Designing a minibinder against an archaeal Rieske protein

How does a small helical protein grip a surface that is partly greasy and partly polar? Our site combines tyrosine rings and glutamine amides on strands with a loop of leucine, proline, glycine and serine, where much of the hydrogen-bonding capacity lies in the backbone. It belongs to a Rieske domain-containing protein from Candidatus Marsarchaeota group 2.

Here is the target: MDGYVAVARRSEVKPGFIKPFRYKGKRYVLVEYGGTLYCFDGLCPHEEGPLEFGQMYDKYLYCSYHQAVFDVTSGKPLPGSPTENGLNSHPVSVRDGTVYVML

And here is our starting minibinder, 72 residues long: MSEHKRRMISILERVKEKAPEKHKKQIERTMKVVKTSSDLAEAAETVLVIAVIFGNDPEDIEEIKKVKKEVQ

Computed backbone of the complex, before any changes:
């Protein structure tokens, strides 16, 4: 798995929770929806709000710093969001109980 | 404005009234989205998410779920 880095155990990521991690000085978050894991840059693209202190509801990730809500399956903000920019996503693979992300 | 849109705006006004001041601007932007939307299903989904995240009042959530079902 070239370019993939082991970042967490699968058991550390649960629906409704935001799993933060760091790699090479950058922040990231892992979330789960519908059995699928998603990885994003840990800071909002516009105002650097830390997503790890946000909320998950269903497929939606809320950032409290600028009150944006994102659909984690697409990375896109909801209509009416203060930003048009989506979350920066990174490919995720799970193998043998370990979560890998291409960073 | 359509009856579904009027119901969604009414729900958002109740959510806004109960919400902390820091959330009122986002709720007002959502009202504008509803007023100008050509996709009622998308608008209703947005209102549901706002009602859950910023309002969290079961009556408002149940009302928007009914609207969402009607416009799907």
């Amino acid at each position: 798995m070239d370019g993939y880095v082991a970042v967490a155990r699968r058991s550390e990521v649960k629906p409704g929770f935001i799993k933060p991690f760091r790699y090479k000085g950058k922040r990231y978050v892992l979330v789960e929806y519908g059995g699928t894991l998603y990885c994003f840059d840990g800071l909002c693209p516009h105002e650097e709000g830390p997503l790890e202190f946000g909320q998950m509801y269903d497929k939606y990730l809320y950032c409290s710093y600028h009150q944006a809500v994102f659909d984690v399956t697409s990375g896109k903000p909801l209509p009416g969001s203060p930003t048009e920019n989506g979350l920066n996503s990174h490919p995720v693979s799970v193998r043998d109980g370990t979560v890998y992300v291409m960073l | 404005m359509s009856e579904h849109k009027r119901r969604m705006i009414s729900i958002l006004e109740r959510v806004k009234e109960k919400a902390p001041e820091k959330h009122k601007k986002q709720i007002e932007r959502t009202m504008k989205v509803v007023k100008t939307s050509s996709d009622l299903a998308e608008a209703a989904e947005t209102v549901l998410v706002i009602a859950v995240i910023f309002g969290n009042d079961p009556e408002d959530i149940e009302e928007i779920k009914k609207v969402k079902k009607e416009v799907q």

Every structure is computed, and every outcome comes from comparing modelled interfaces, so nothing here is measured. The binder faces the site with helices 2 and 3. Each variant is made from, and compared with, the best design so far, which we call the working design.

1. In the event of E42Y, affinity for the target will probably fall sharply. The binder's Glu42, on helix 3, rests against the target's Pro79. With tyrosine there, the complex cannot be modelled reliably. A bulky ring may fit poorly beside this loop, but we have no trustworthy contacts to test that idea.

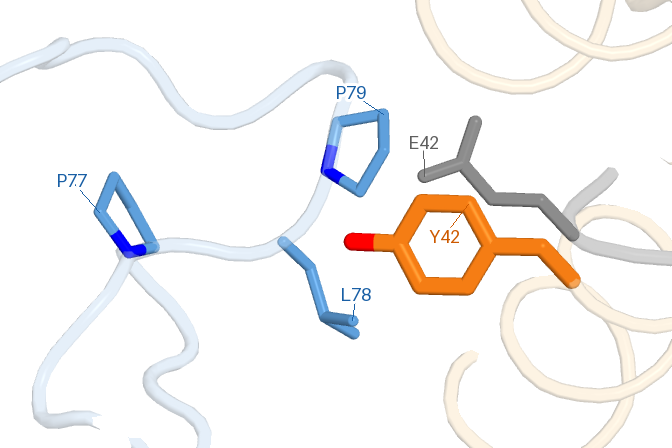
The E42Y substitution, with the old side chain in gray, the new one in orange, and target residues Pro77, Leu78 and Pro79 in blue. The close-ups each come from a single predicted structure, whose polar contacts are dashed; the description keeps to bonds found in a majority of the models.

2. Seemingly, the Q26R variant's predicted affinity is about the same as the working design's. On helix 2, Gln26 hydrogen-bonds to the backbone of the target's Gly80. Arginine keeps that bond, also reaches the backbone of target Gln67, and lies against both residues. However, the binder's Arg29 loses its packing against Gly80 and Pro82, so gains and losses may cancel. We keep glutamine.

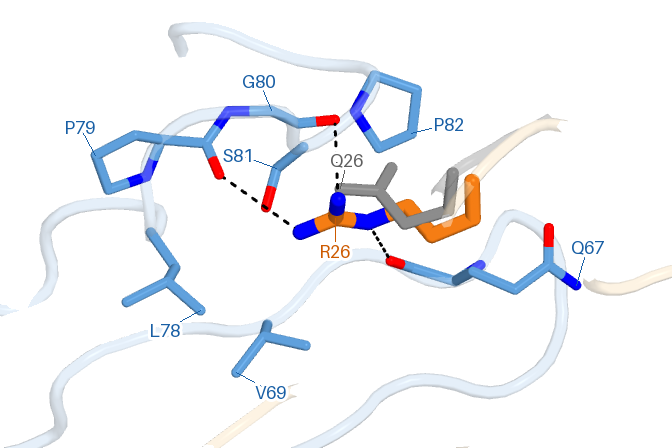
Q26R, shown with target Gln67, Val69 and Leu78 through Pro82.

3. Should E45Y be made, recognition of the target is predicted to deteriorate badly. Glu45, on helix 3, both touches and hydrogen-bonds to the target's Tyr60. The variant has no dependable bound arrangement. Perhaps a large ring cannot reproduce the way the carboxylate meets that tyrosine.

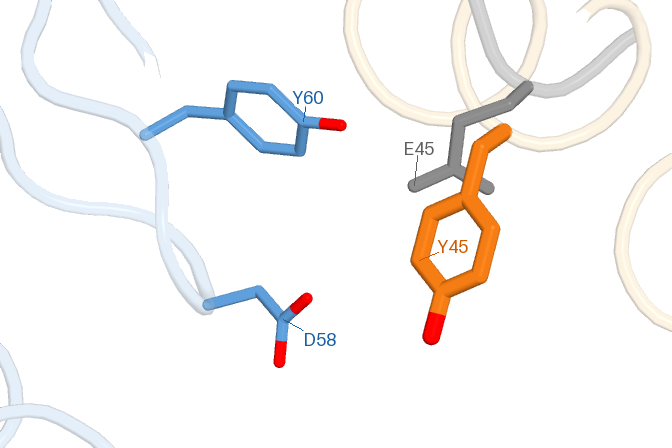
E45Y, shown with target Asp58 and Tyr60.

4. Bearing the E42H substitution, the binder is expected to bind much less strongly. Once more we replace the glutamate beside the target's Pro79, and once more the binder's placement becomes uncertain. Histidine and tyrosine both carry rigid rings, which suggests that this shape is awkward here.

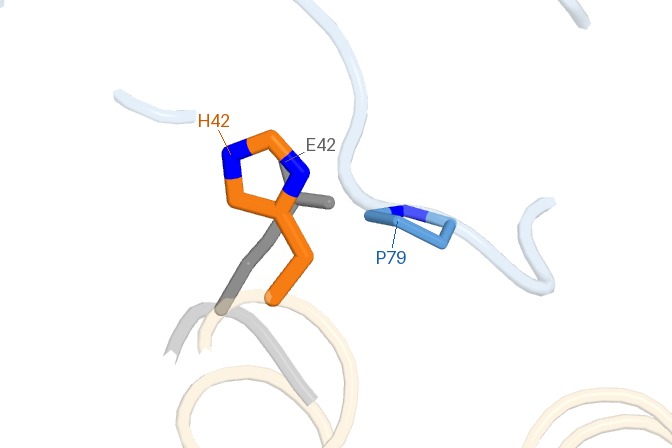
E42H, shown with target Pro79.

5. In the event of K22M, affinity will probably stay about where it is. Lys22, on helix 2, only grazes the target's Gln67, and methionine merely brushes Ser64 and Gln67. The position seems too peripheral for the lost charge to matter, and the starting sequence remains our working design.

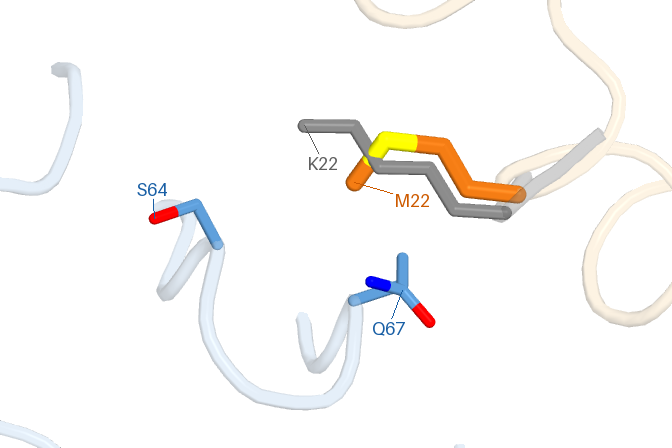
K22M, shown with target Ser64 and Gln67.

6. The I53F variant's predicted affinity is higher than the working design's. Ile53, on helix 3, contacts the target's Tyr62 and Val69. Phenylalanine keeps these partners and extends to Gln55, Met56, Tyr57 and Tyr60, while the binder's Ile50 settles against target Leu78. A broad aromatic ring plausibly covers these tyrosine-rich strands better than a compact branched chain. We carry I53F forward.

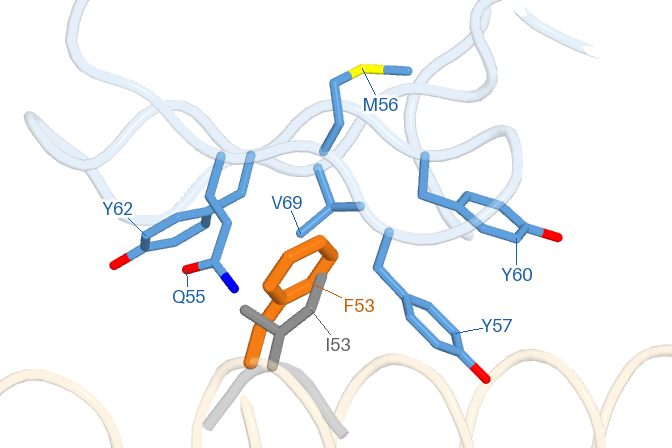
I53F, shown with target Gln55, Met56, Tyr57, Tyr60, Tyr62 and Val69.

7. Should E45Q/V49T be made, modelled recognition will deteriorate severely. Glu45 bonds to the target's Tyr60 but sits near the negative charge of Asp58, so a neutral amide might look attractive. Val49, a turn along helix 3, gives target Tyr60 and Leu78 a nonpolar surface, which threonine would make more polar. No reliable complex emerges, and we cannot apportion the blame between the substitutions.

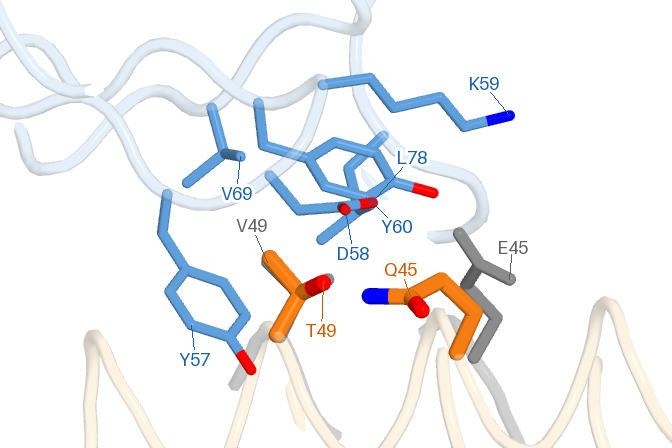
E45Q/V49T, shown with target residues including Asp58, Tyr60 and Leu78.

8. Bearing Q26L/I50L, the binder is predicted to bind less strongly. Leu26 lies against the target's Tyr62, Gln67 and Gly80 but cannot make glutamine's hydrogen bond. Leu50 leaves target Leu78 and only skims Val69. The binder's Lys22 and His23 gain hydrogen bonds, yet His23, Phe53 and Phe54 all lose some packing. Either substitution could drive this rearrangement, and we keep neither.

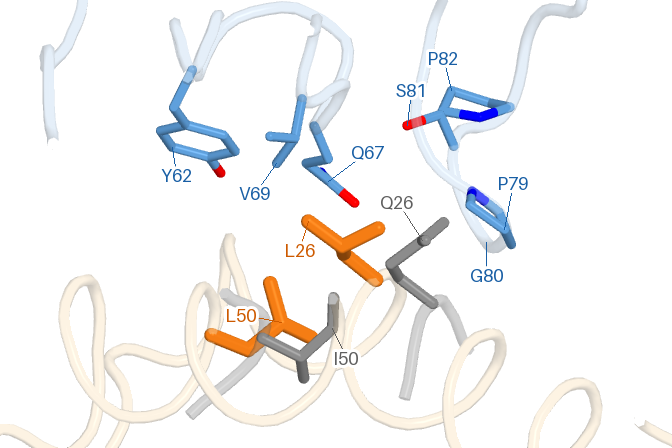
Q26L/I50L, shown with target residues including Tyr62, Gln67, Val69 and Gly80.

9. In the event of I50E, affinity will probably drop steeply. Ile50 leans on the target's Leu78, whereas glutamate finds no lasting partner. Although the binder's His23 gains a hydrogen bond to Tyr62, its Gln26, Val33 and Phe54 lose their holds on target Gly80, Pro79 and Gln67, respectively. A charge in these nonpolar surroundings may unsettle both helices.

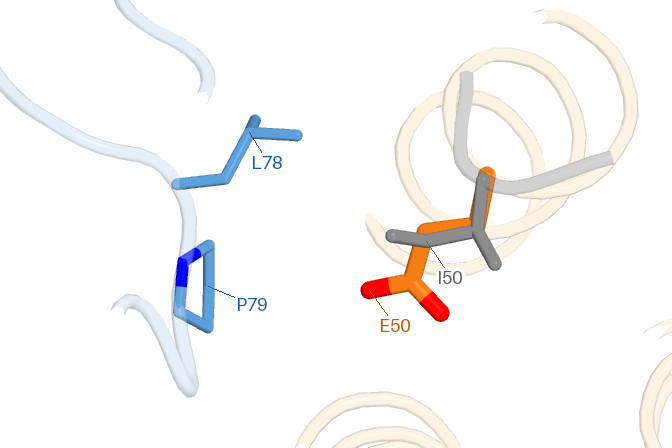
I50E, shown with target Leu78 and Pro79.

10. Seemingly, the I50T variant's computed affinity exceeds the working design's. Threonine retains only a glancing contact with the target's Leu78, and the binder's Phe54 gains target Val69. Meanwhile, helix 2 gives up contacts with Gln67 and Gly80, including the hydrogen bond from Gln26. A smaller, uncharged residue may let helix 3 seat differently, but the contacts do not really explain the gain. I50T joins the working design.

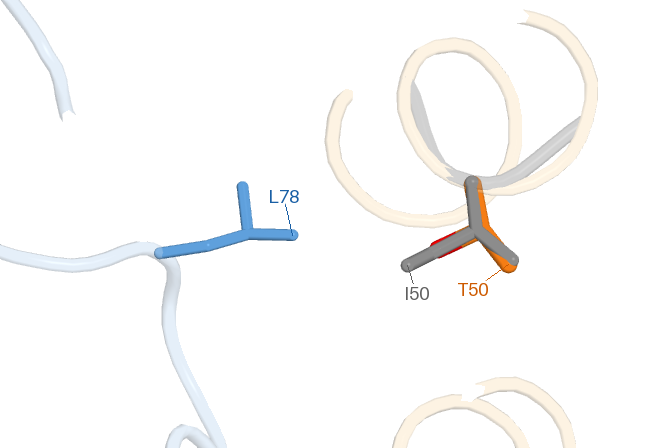
I50T, shown with target Leu78.

11. Should R29V be made, recognition is expected to deteriorate. Arg29 reaches from helix 2 to the target's Pro82. Valine meets Gly80 instead, and the binder's Phe53 loses target Met56. The likely lesson is that length helps at this position, so arginine stays.

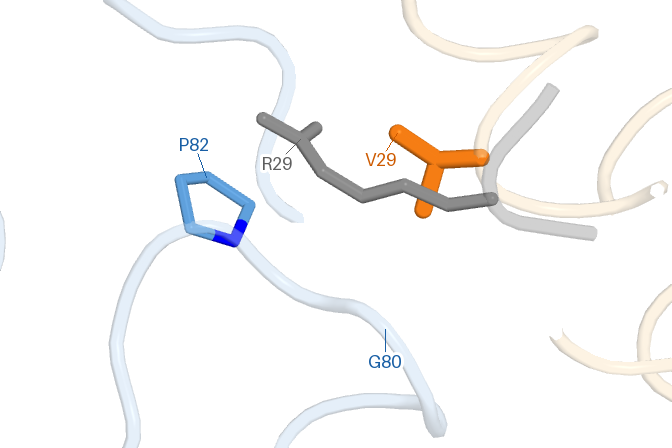
R29V, shown with target Gly80 and Pro82.

12. Bearing the T46F substitution, the binder binds far less strongly in the prediction. Thr46, on helix 3, sits against the target's Leu78. Phenylalanine touches Pro79 as well, but the binder's Arg29 parts from Pro82. The ring may wedge the loop away, so touching more residues need not mean fitting better.

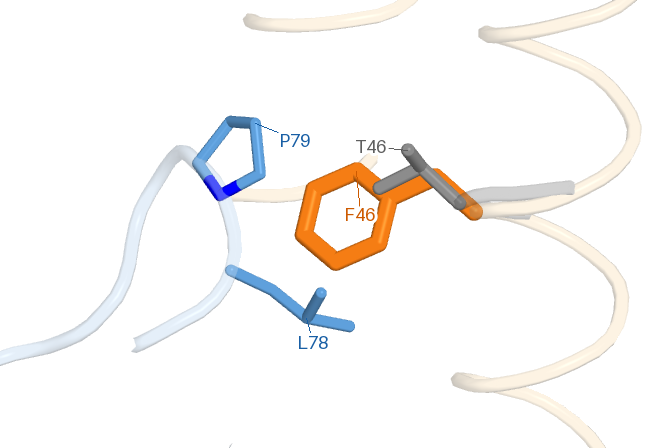
T46F, shown with target Leu78 and Pro79.

13. In the event of F54K, affinity will probably decrease. Phe54, on helix 3, covers the target's Tyr62, Gln67 and Val69. Lysine keeps only Gln67, adding a hydrogen bond to its backbone. Elsewhere, binder Val49 gains target Val69, but Arg29 loses Pro82 and Thr46 loses Leu78. The new bond apparently cannot repay the lost aromatic packing.

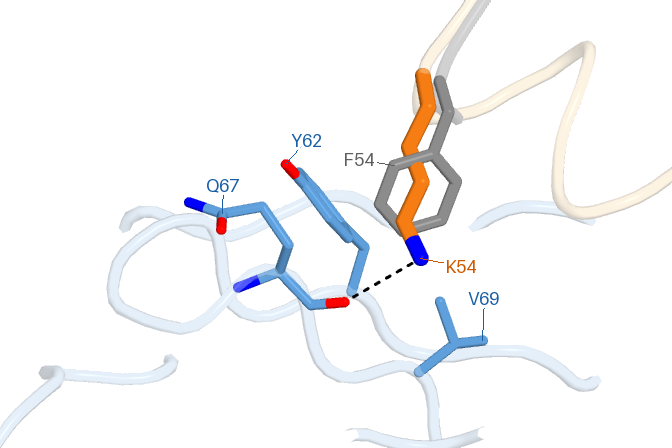
F54K, shown with target Tyr62, Gln67 and Val69.

14. The E42K variant's predicted affinity is roughly that of the working design. By now Glu42 scarcely reaches the target's Pro79, and lysine makes no persistent contact. Since charge reversal is tolerated, the earlier trouble may reflect ring shape more than lost charge, although those variants had a different background. We retain glutamate.

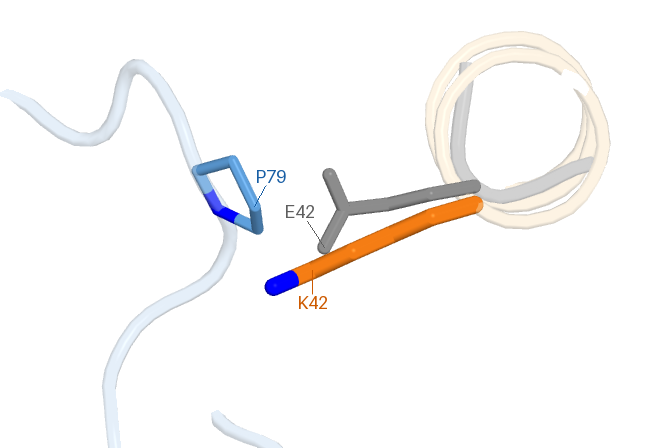
E42K, shown with target Pro79.

15. Should H23I/Q26R be made, recognition is predicted to improve. On helix 2, His23 has only faint contact with the target's Tyr62 and Gln67, and Gln26 has no stable partner. Ile23 now presses against Gln67, while Arg26 bonds to that residue's backbone and lies along it and Gly80. The binder's Arg29 also gains hydrogen bonds to the backbone of Gly80 and Ser81. Q26R alone made little difference in an earlier design, so the gain could reflect Ile23, the pairing or the changed background. We carry both forward.

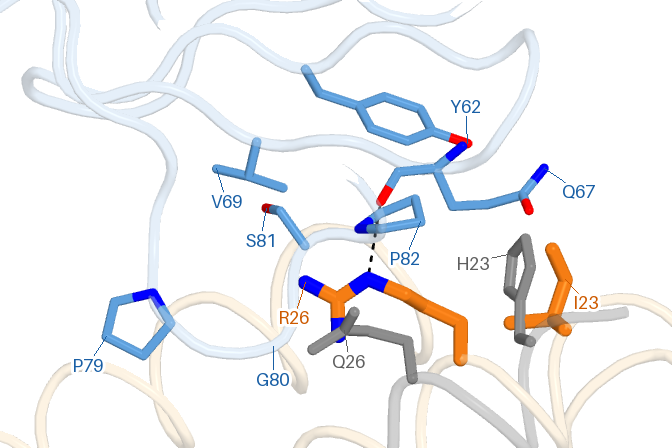
H23I/Q26R, shown with target residues including Tyr62, Gln67, Gly80 and Ser81.

16. Bearing R26Y/R29M, the binder is expected to bind much more weakly. Tyr26 still lies against the target's Gln67 and Gly80, but Met29 hardly reaches Gly80, and the arginines' hydrogen bonds to the backbone vanish. The binder's Thr46 and Phe54 also lose packing, though Lys22 gains some on Gln67. The missing bonds are a plausible cause, but we cannot separate the substitutions. Both arginines stay.

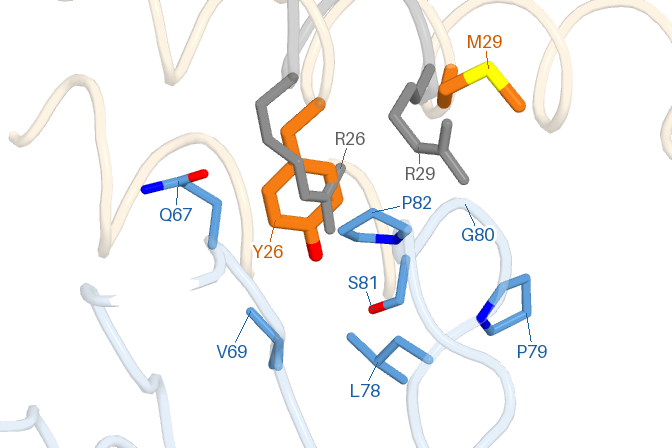
R26Y/R29M, shown with target residues including Gln67, Gly80, Ser81 and Pro82.

The best design overall is therefore variant 15, carrying H23I/Q26R/I50T/I53F. Its interface is modelled with confidence, and it is predicted to bind far better than the starting design.

Here is its sequence: MSEHKRRMISILERVKEKAPEKIKKRIERTMKVVKTSSDLAEAAETVLVTAVFFGNDPEDIEEIKKVKKEVQ

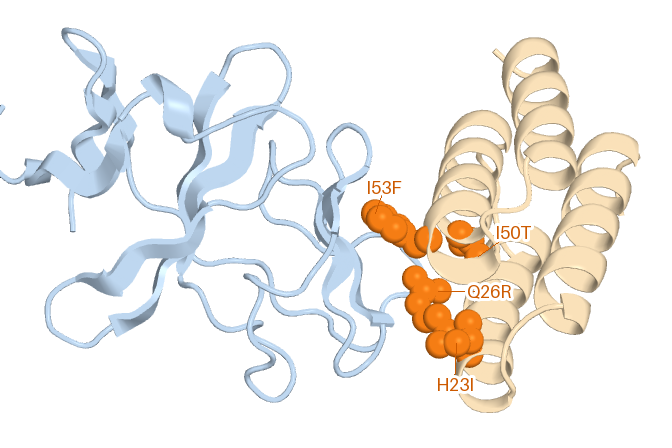
The whole final complex, with the target in pale blue, the binder in pale orange, and side chains that differ from the start as orange spheres.

So what does this target want? On the strands, the predictions favor broad nonpolar coverage from helix 3. The binder's Phe53 and Phe54 spread over the patch around target Tyr62 and Val69, supported by binder Val49 and Val52, while Glu45 hydrogen-bonds to target Tyr60. Beside the target's Leu78, they favor small, uncharged threonines at binder positions 46 and 50.

From helix 2, they favor long hydrogen-bond donors, with Arg26 and Arg29 reaching the backbone of target Gln67, Gly80 and Ser81, flanked by the binder's nonpolar Ile23 and Val33. They argue against rings at binder positions 42, 45 and 46, glutamate at 50, lysine at 54 and a short side chain at 29.